# Side-chain swaps in a minibinder against an AtuA-like ferredoxin-fold protein

The target was an AtuA-like ferredoxin-fold domain-containing protein from the FCB group.

Target sequence: MKIRLLDIAHGRSGDKGDAANVGIIAYDDKGYQIIKNHLTEERVKRHFEGICLGKVERFELPNLRALNFMLHNTLGGGGTISLKHDAQGKTLAAALLRMELEIEE

Starting minibinder: SVLHFLNTLFKLIENSDSAVDLLDKAIADGKSADEVRKIYDDYEVQYNRIAEENGFTAAAIAKYAGDEPVKQALIMLGDIIDEAKDLLAQVQ

Predicted structure:
Amino acid sequence: MKIRLLDIAHGRSGDKGDAANVGIIAYDDKGYQIIKNHLTEERVKRHFEGICLGKVERFELPNLRALNFMLHNTLGGGGTISLKHDAQGKTLAAALLRMELEIEE
Amino acid sequence: SVLHFLNTLFKLIENSDSAVDLLDKAIADGKSADEVRKIYDDYEVQYNRIAEENGFTAAAIAKYAGDEPVKQALIMLGDIIDEAKDLLAQVQ
Repeated sequence: MKIRLLDIAHGRSGDKGDAANVGIIAYDDKGYQIIKNHLTEERVKRHFEGICLGKVERFELPNLRALNFMLHNTLGGGGTISLKHDAQGKTLAAALLRMELEIEE
Repeated sequence: SVLHFLNTLFKLIENSDSAVDLLDKAIADGKSADEVRKIYDDYEVQYNRIAEENGFTAAAIAKYAGDEPVKQALIMLGDIIDEAKDLLAQVQ
């Protein structure tokens, strides 16, 4: 079964120096279990191939039904690629949300 | 305590996340700059109320910033606050 990440979660992202972060916040407990079990560091790293040059770290915030990903060595995440920082920040979260997950249901 | 501080962060995150949704919807619905400003101002009042009621200060942040869950919550809060500010700036 294929689902789109944007169907079960929304995202908030930003540039933190030489890294960027992408927070994914599930709409409900079921969505959180799906992202917790399926949205891995390796999948996120692959999704951002060519943009995130360093390590991807995943952190769980279960009380918020959220995951935060730190995308290391994402040089100027939004800022370097764009003359305006805000467009690139939104682009990272929106880009991740377009991922499709294959889950067993 | 670190648990109290973390719970305060969760409240601020939820408040800020809801504000971003309201601002985004108001802009998409074609609300005036004054209407969008009003939504932001109401959010800021509520944010400050939660912060003041729970002792969310620079000193408290410095005290607990080494705790990994606190660090991650602070990062998420900062992103959401920045998005709310960016949405307001779109109509200014």

All structures and binding effects described here came from prediction rather than measurement.

1. The first mutant combined P69Q and D79T in binder helix 4. P69 had only grazed target L61, while D79 lay against target S13, salt-bridged to K16 and hydrogen-bonded to N21. The mutant was predicted to be a far better binder than the start and became the working design. Q69 rested on target L61, T79 met R12 and S13 while hydrogen-bonding to K16 and N21, and binder I75 reached target M70. Closer packing probably helped, though neither swap could be credited alone.

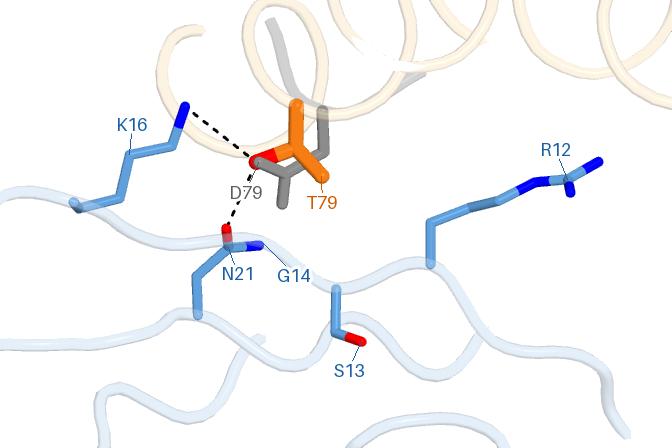
D79T beside target R12, S13, G14, K16 and N21, with the old side chain gray, the new one orange and target residues blue. These views use one predicted model apiece and draw its polar contacts as dashes; only those that persist from model to model count as bonds in the text.

2. M76T shortened a helix 4 side chain that lay against target I25, L64 and N68. Predicted binding deteriorated sharply, and the binder could not be placed reliably. Methionine's long, flexible chain presumably filled a largely nonpolar patch beyond threonine's reach.

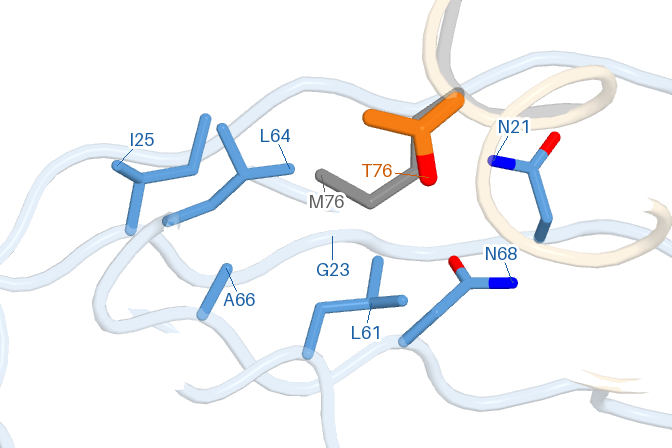
M76T with target residues including I25, L61, L64 and N68.

3. E68K and Q69E changed helix 4 neighbours that rested on target F59 and L61, respectively. Judged against the working design, the pair diminished predicted binding. K68 found no lasting partner and E69 only brushed target L61 and P62, although binder T79 gained packing against target N21. Poorer coverage of the two hydrophobic strand residues was the likely cost.

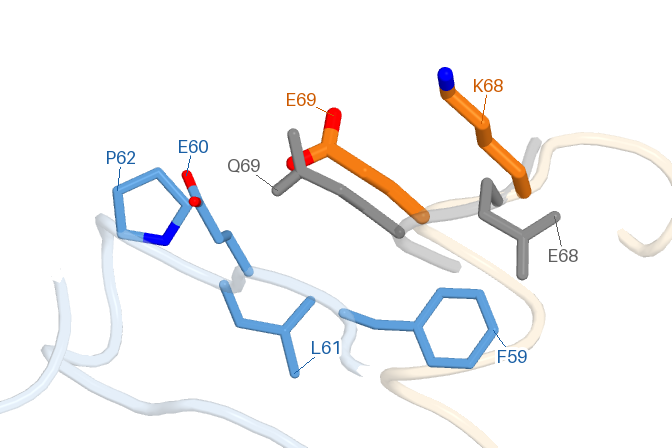
E68K and Q69E near target F59, E60, L61 and P62.

4. T79I removed the hydroxyl from a residue that touched target R12 and S13 and hydrogen-bonded to K16 and N21. The mutant was modelled as a worse binder than the working design. Isoleucine contacted target R12, S13, G14 and N21 but made neither bond. Binder I75 also lost target M70, and binder M76 lost target I25 and N68, suggesting that a small polar residue here let the helix seat better.

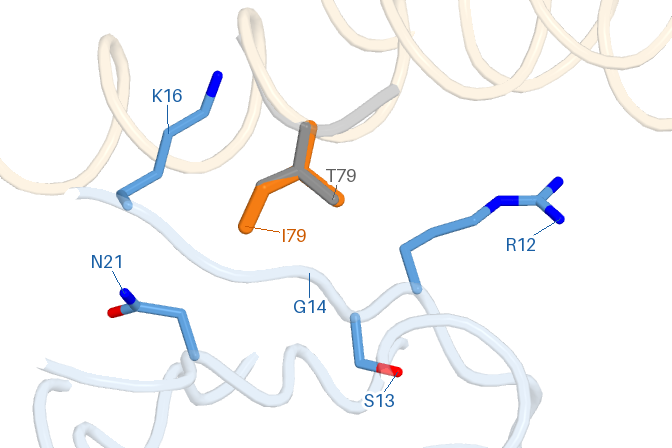
T79I with target R12, S13, G14, K16 and N21.

5. F10S and D17Q came together in helix 1. F10 had covered target N63 and L64; D17 had touched and hydrogen-bonded to target H10, and held R12 through a backbone hydrogen bond and a salt bridge. Computed binding deteriorated. S10 kept only target L64, Q17 touched H10 and R12 without the polar bonds, and binder I13 lost target L64. Losing either the ring or the charge could have been responsible.

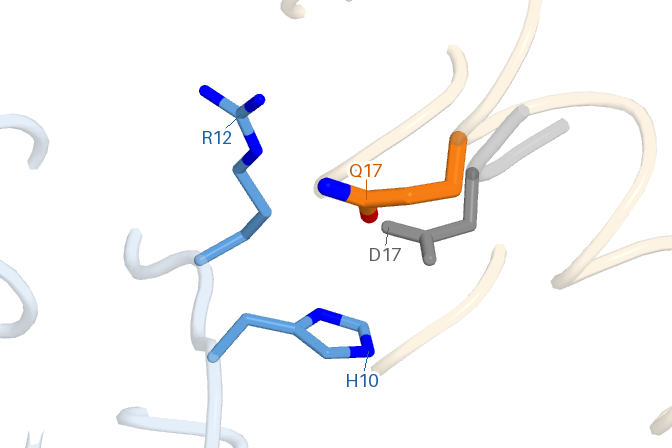
D17Q beside target H10 and R12.

6. E83M replaced a helix 4 glutamate that only skimmed target R12 and K90. It made no appreciable difference to predicted binding. Methionine lay against target R12, but that extra contact apparently counted for little.

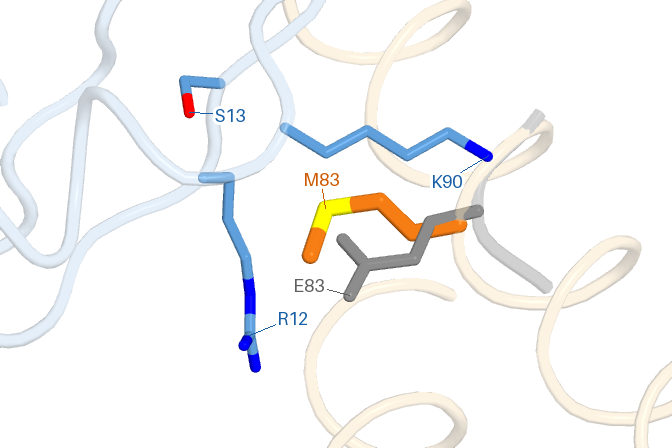
E83M with target R12, S13 and K90.

7. E83N put a short, neutral amide in place of the same loosely engaged glutamate. This mutant was predicted to bind about as well as the working design. N83 hydrogen-bonded to the backbone of target S13, perhaps merely replacing a bond to water.

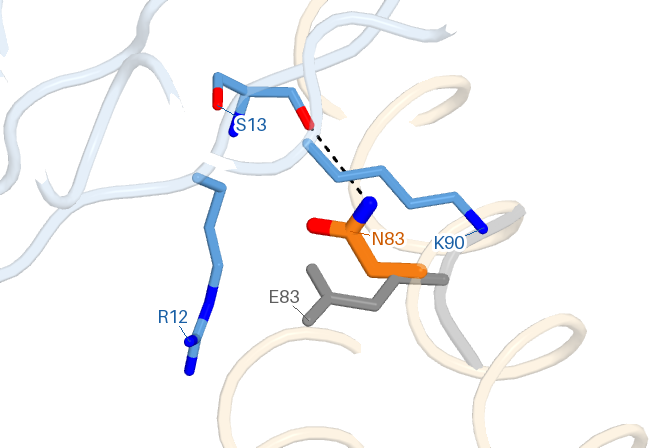
E83N with target R12, S13 and K90.

8. D17T changed only the aspartate bonded to target H10 and R12. Modelled binding deteriorated. Threonine scarcely reached either partner, and contacts shifted elsewhere: binder F10, I13 and I75 lost target N63, L64 and M70, respectively, while binder L6 found target L64 and binder Q69 found target P62 and N63. Those gains apparently could not replace a carboxylate paired with histidine and arginine.

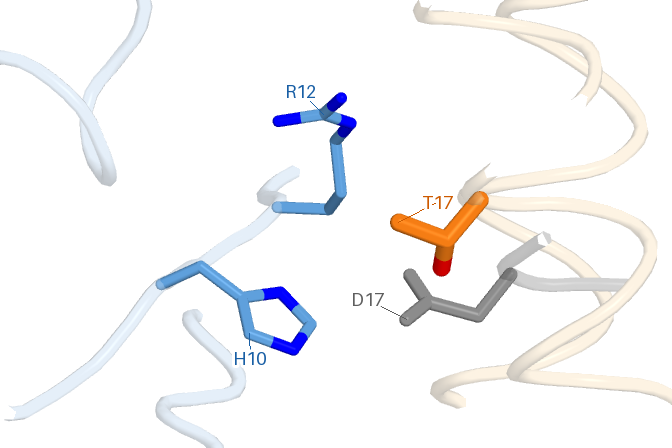
D17T beside target H10 and R12.

9. E83R and L87A altered helix 4, where E83 grazed target R12 and K90 and L87 had no consistent partner. Against the working design, they diminished predicted binding. R83 touched target K90 but brought its positive charge close to R12, and binder A87 remained out of contact. Repulsion was a plausible cause, although removing the leucine might also have mattered.

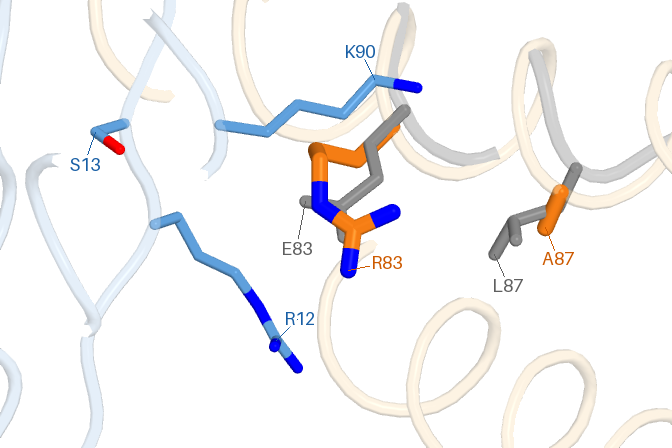
E83R and L87A with target R12, S13 and K90.

10. E83W placed a bulky ring where glutamate had lightly touched target R12 and K90. The mutant was computed to be about as good a binder as the working design. Tryptophan spread over target G11, R12 and K90, again suggesting that added contact here offered little.

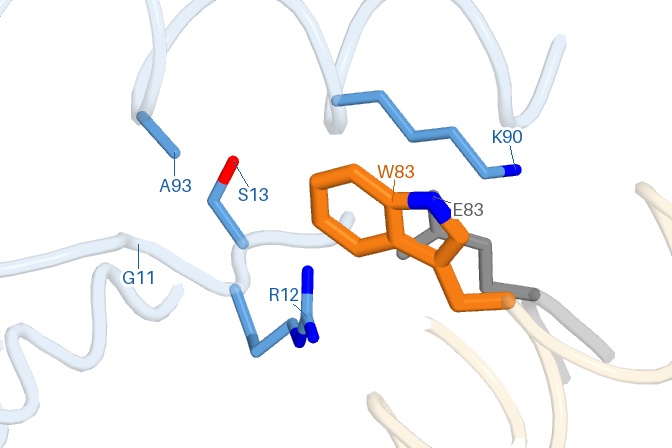
E83W with target G11, R12, S13, K90 and A93.

11. M76V and I80V trimmed two helix 4 residues, the first touching target I25, L64 and N68, the second R12. Predicted binding deteriorated greatly. V80 still met target R12, but V76 retained only N68. Together with M76T, this pointed to lost reach at position 76, though a share for I80V could not be excluded.

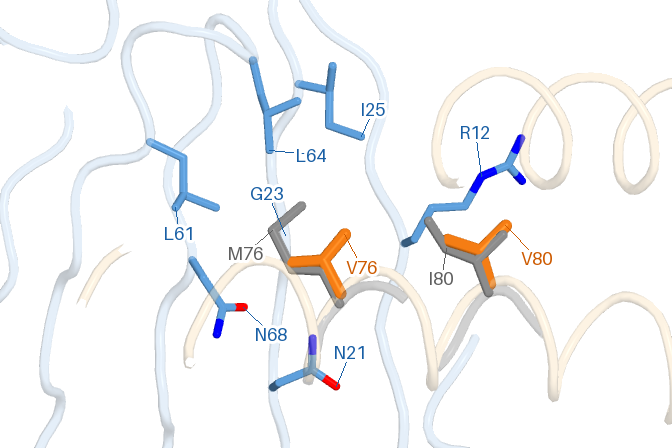
M76V and I80V with target residues including R12, I25, L64 and N68.

12. E14R reversed the charge of a helix 1 residue lying against target L64. The swap improved predicted binding and was carried into the working design. Arginine kept that contact and hydrogen-bonded to the backbone of target N63, while binder F10 gained target L61. Arginine's long stem probably preserved the packing while its tip donated a bond that glutamate could not.

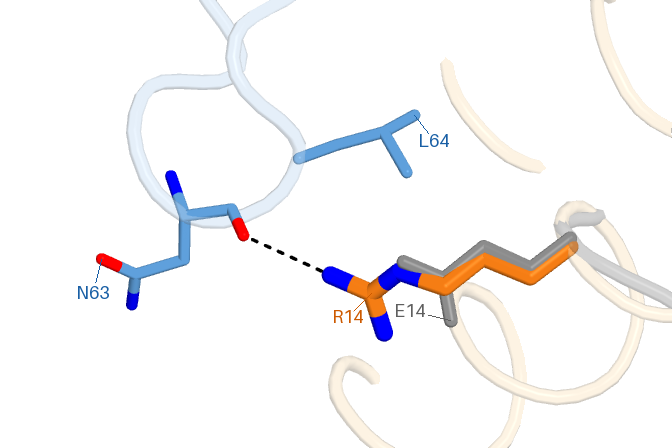
E14R beside target N63 and L64.

13. A59E added a charge in binder helix 3, at a site with no persistent target contact. The mutant was predicted to bind about as well as the new working design. Glutamate found no partner either, as expected away from the interface.

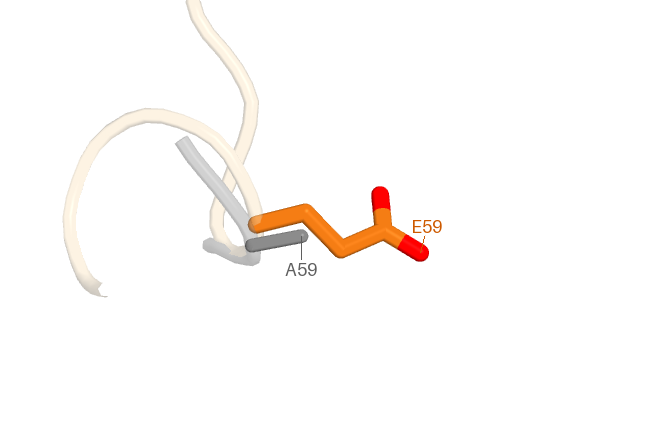
A59E, with no target residue near enough to draw.

14. I75N and T79D made helix 4 more polar. I75 had rested on target K16, N21 and M70, while T79 touched R12 and S13 and bonded to K16 and N21. Computed binding fell steeply. N75 offered only a hydrogen bond to target K16; D79 touched S13 and bonded to N21 and the G14 backbone. The new bonds seemingly could not repay the lost packing, but the swaps were not tested separately.

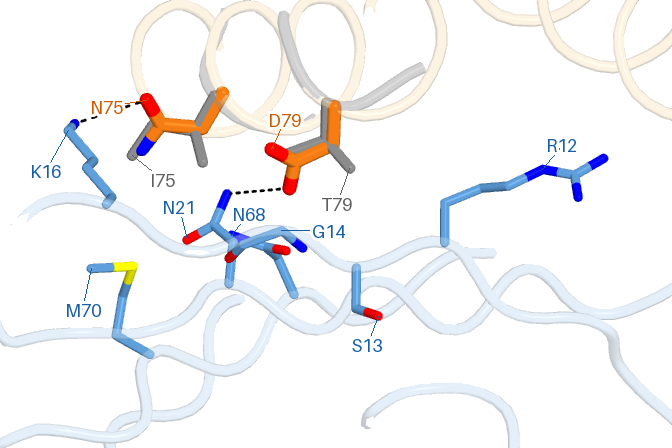
I75N and T79D with target residues including G14, K16, N21 and M70.

15. D24E lengthened a helix 1 aspartate that had no stable hold on the target. Judged against the working design, it left predicted binding essentially unchanged. E24 formed a salt bridge with target R12, possibly redundant because binder D17 and D21 already paired with that arginine.

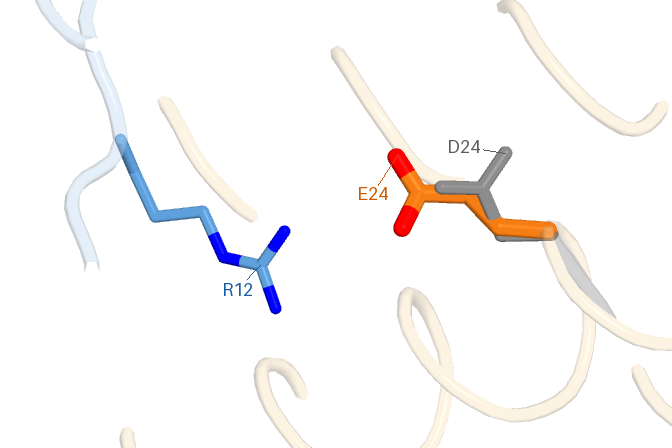
D24E beside target R12.

16. D17L and Q72Y changed both contact helices. D17 had bonded to target H10 and R12, while Q72, in helix 4, lay across target F59 and L61 and hydrogen-bonded to N68. The mutant was predicted to be a far worse binder than the working design. No trustworthy bound arrangement emerged, so lost polar bonds and crowding by tyrosine remained only possible explanations.

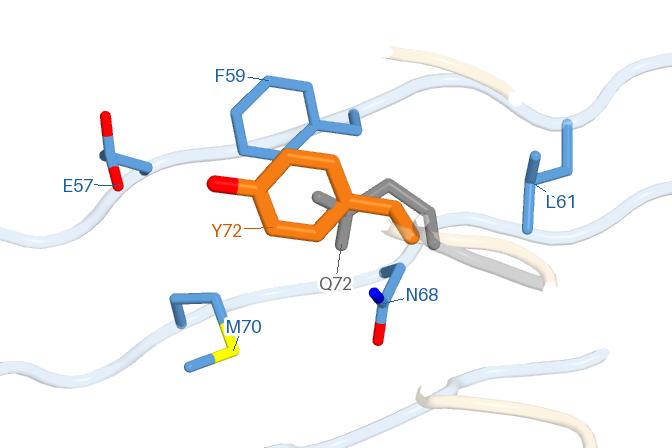
Q72Y with target E57, F59, L61, N68 and M70.

17. D17Y and Q72E again replaced the aspartate at target H10 and R12 and the glutamine at target F59, L61 and N68. Modelled binding deteriorated severely. E72 kept glutamine's contacts. Y17 touched target H10, G11, R12 and I25 and bonded to the R12 and G23 backbones, but lacked the salt bridge and the H10 bond. Binder D24 gained a salt bridge to target R12, while binder Q69 and T79 lost target L61 and R12, respectively. The ring may have displaced the binder, though the new charge at 72 could also have hurt.

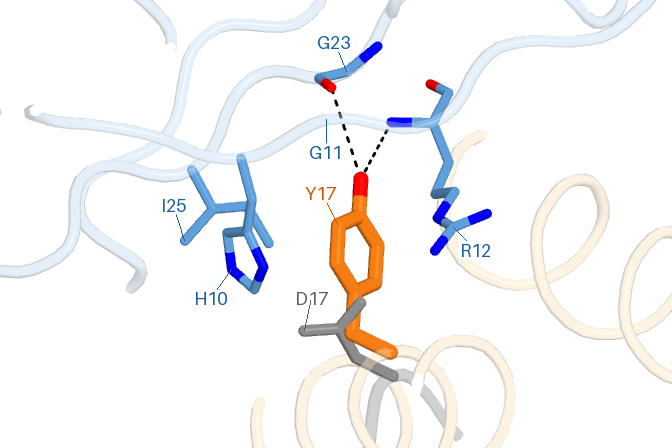
D17Y with target H10, G11, R12, G23 and I25.

The best design overall was mutant 12, which carried E14R, P69Q and D79T. It was predicted to bind far better than the start, with a confidently modelled interface.

Final sequence: SVLHFLNTLFKLIRNSDSAVDLLDKAIADGKSADEVRKIYDDYEVQYNRIAEENGFTAAAIAKYAGDEQVKQALIMLGTIIDEAKDLLAQVQ

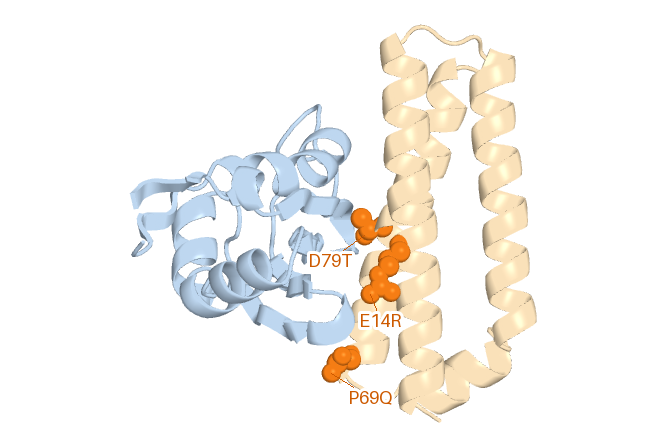
The final complex, with the target pale blue, the binder pale orange and the side chains changed by E14R, P69Q and D79T as orange spheres.

The predictions favored a binder that gripped this target with helices 1 and 4. On helix 1, they favored aspartate at 17 for target H10 and R12, and arginine at 14 for the target's N63 backbone, alongside hydrophobic F10 and I13 over target L64. On helix 4, they favored a long nonpolar methionine at 76 and a small, hydrogen-bonding threonine at 79. Isoleucine at 75 also appeared worth keeping, as did E68, Q69 and Q72 over target F59 and L61, though these were changed only in paired swaps.

Binder positions 24 and 59 tolerated glutamate, and 83 tolerated varied neutral residues, all without predicted gain. The predictions argued against short branched residues at 76, removing the carboxylate at 17, isoleucine at 79 and, more tentatively, a positive charge beside target R12. Extra contacts did not make up for losing well-matched ones.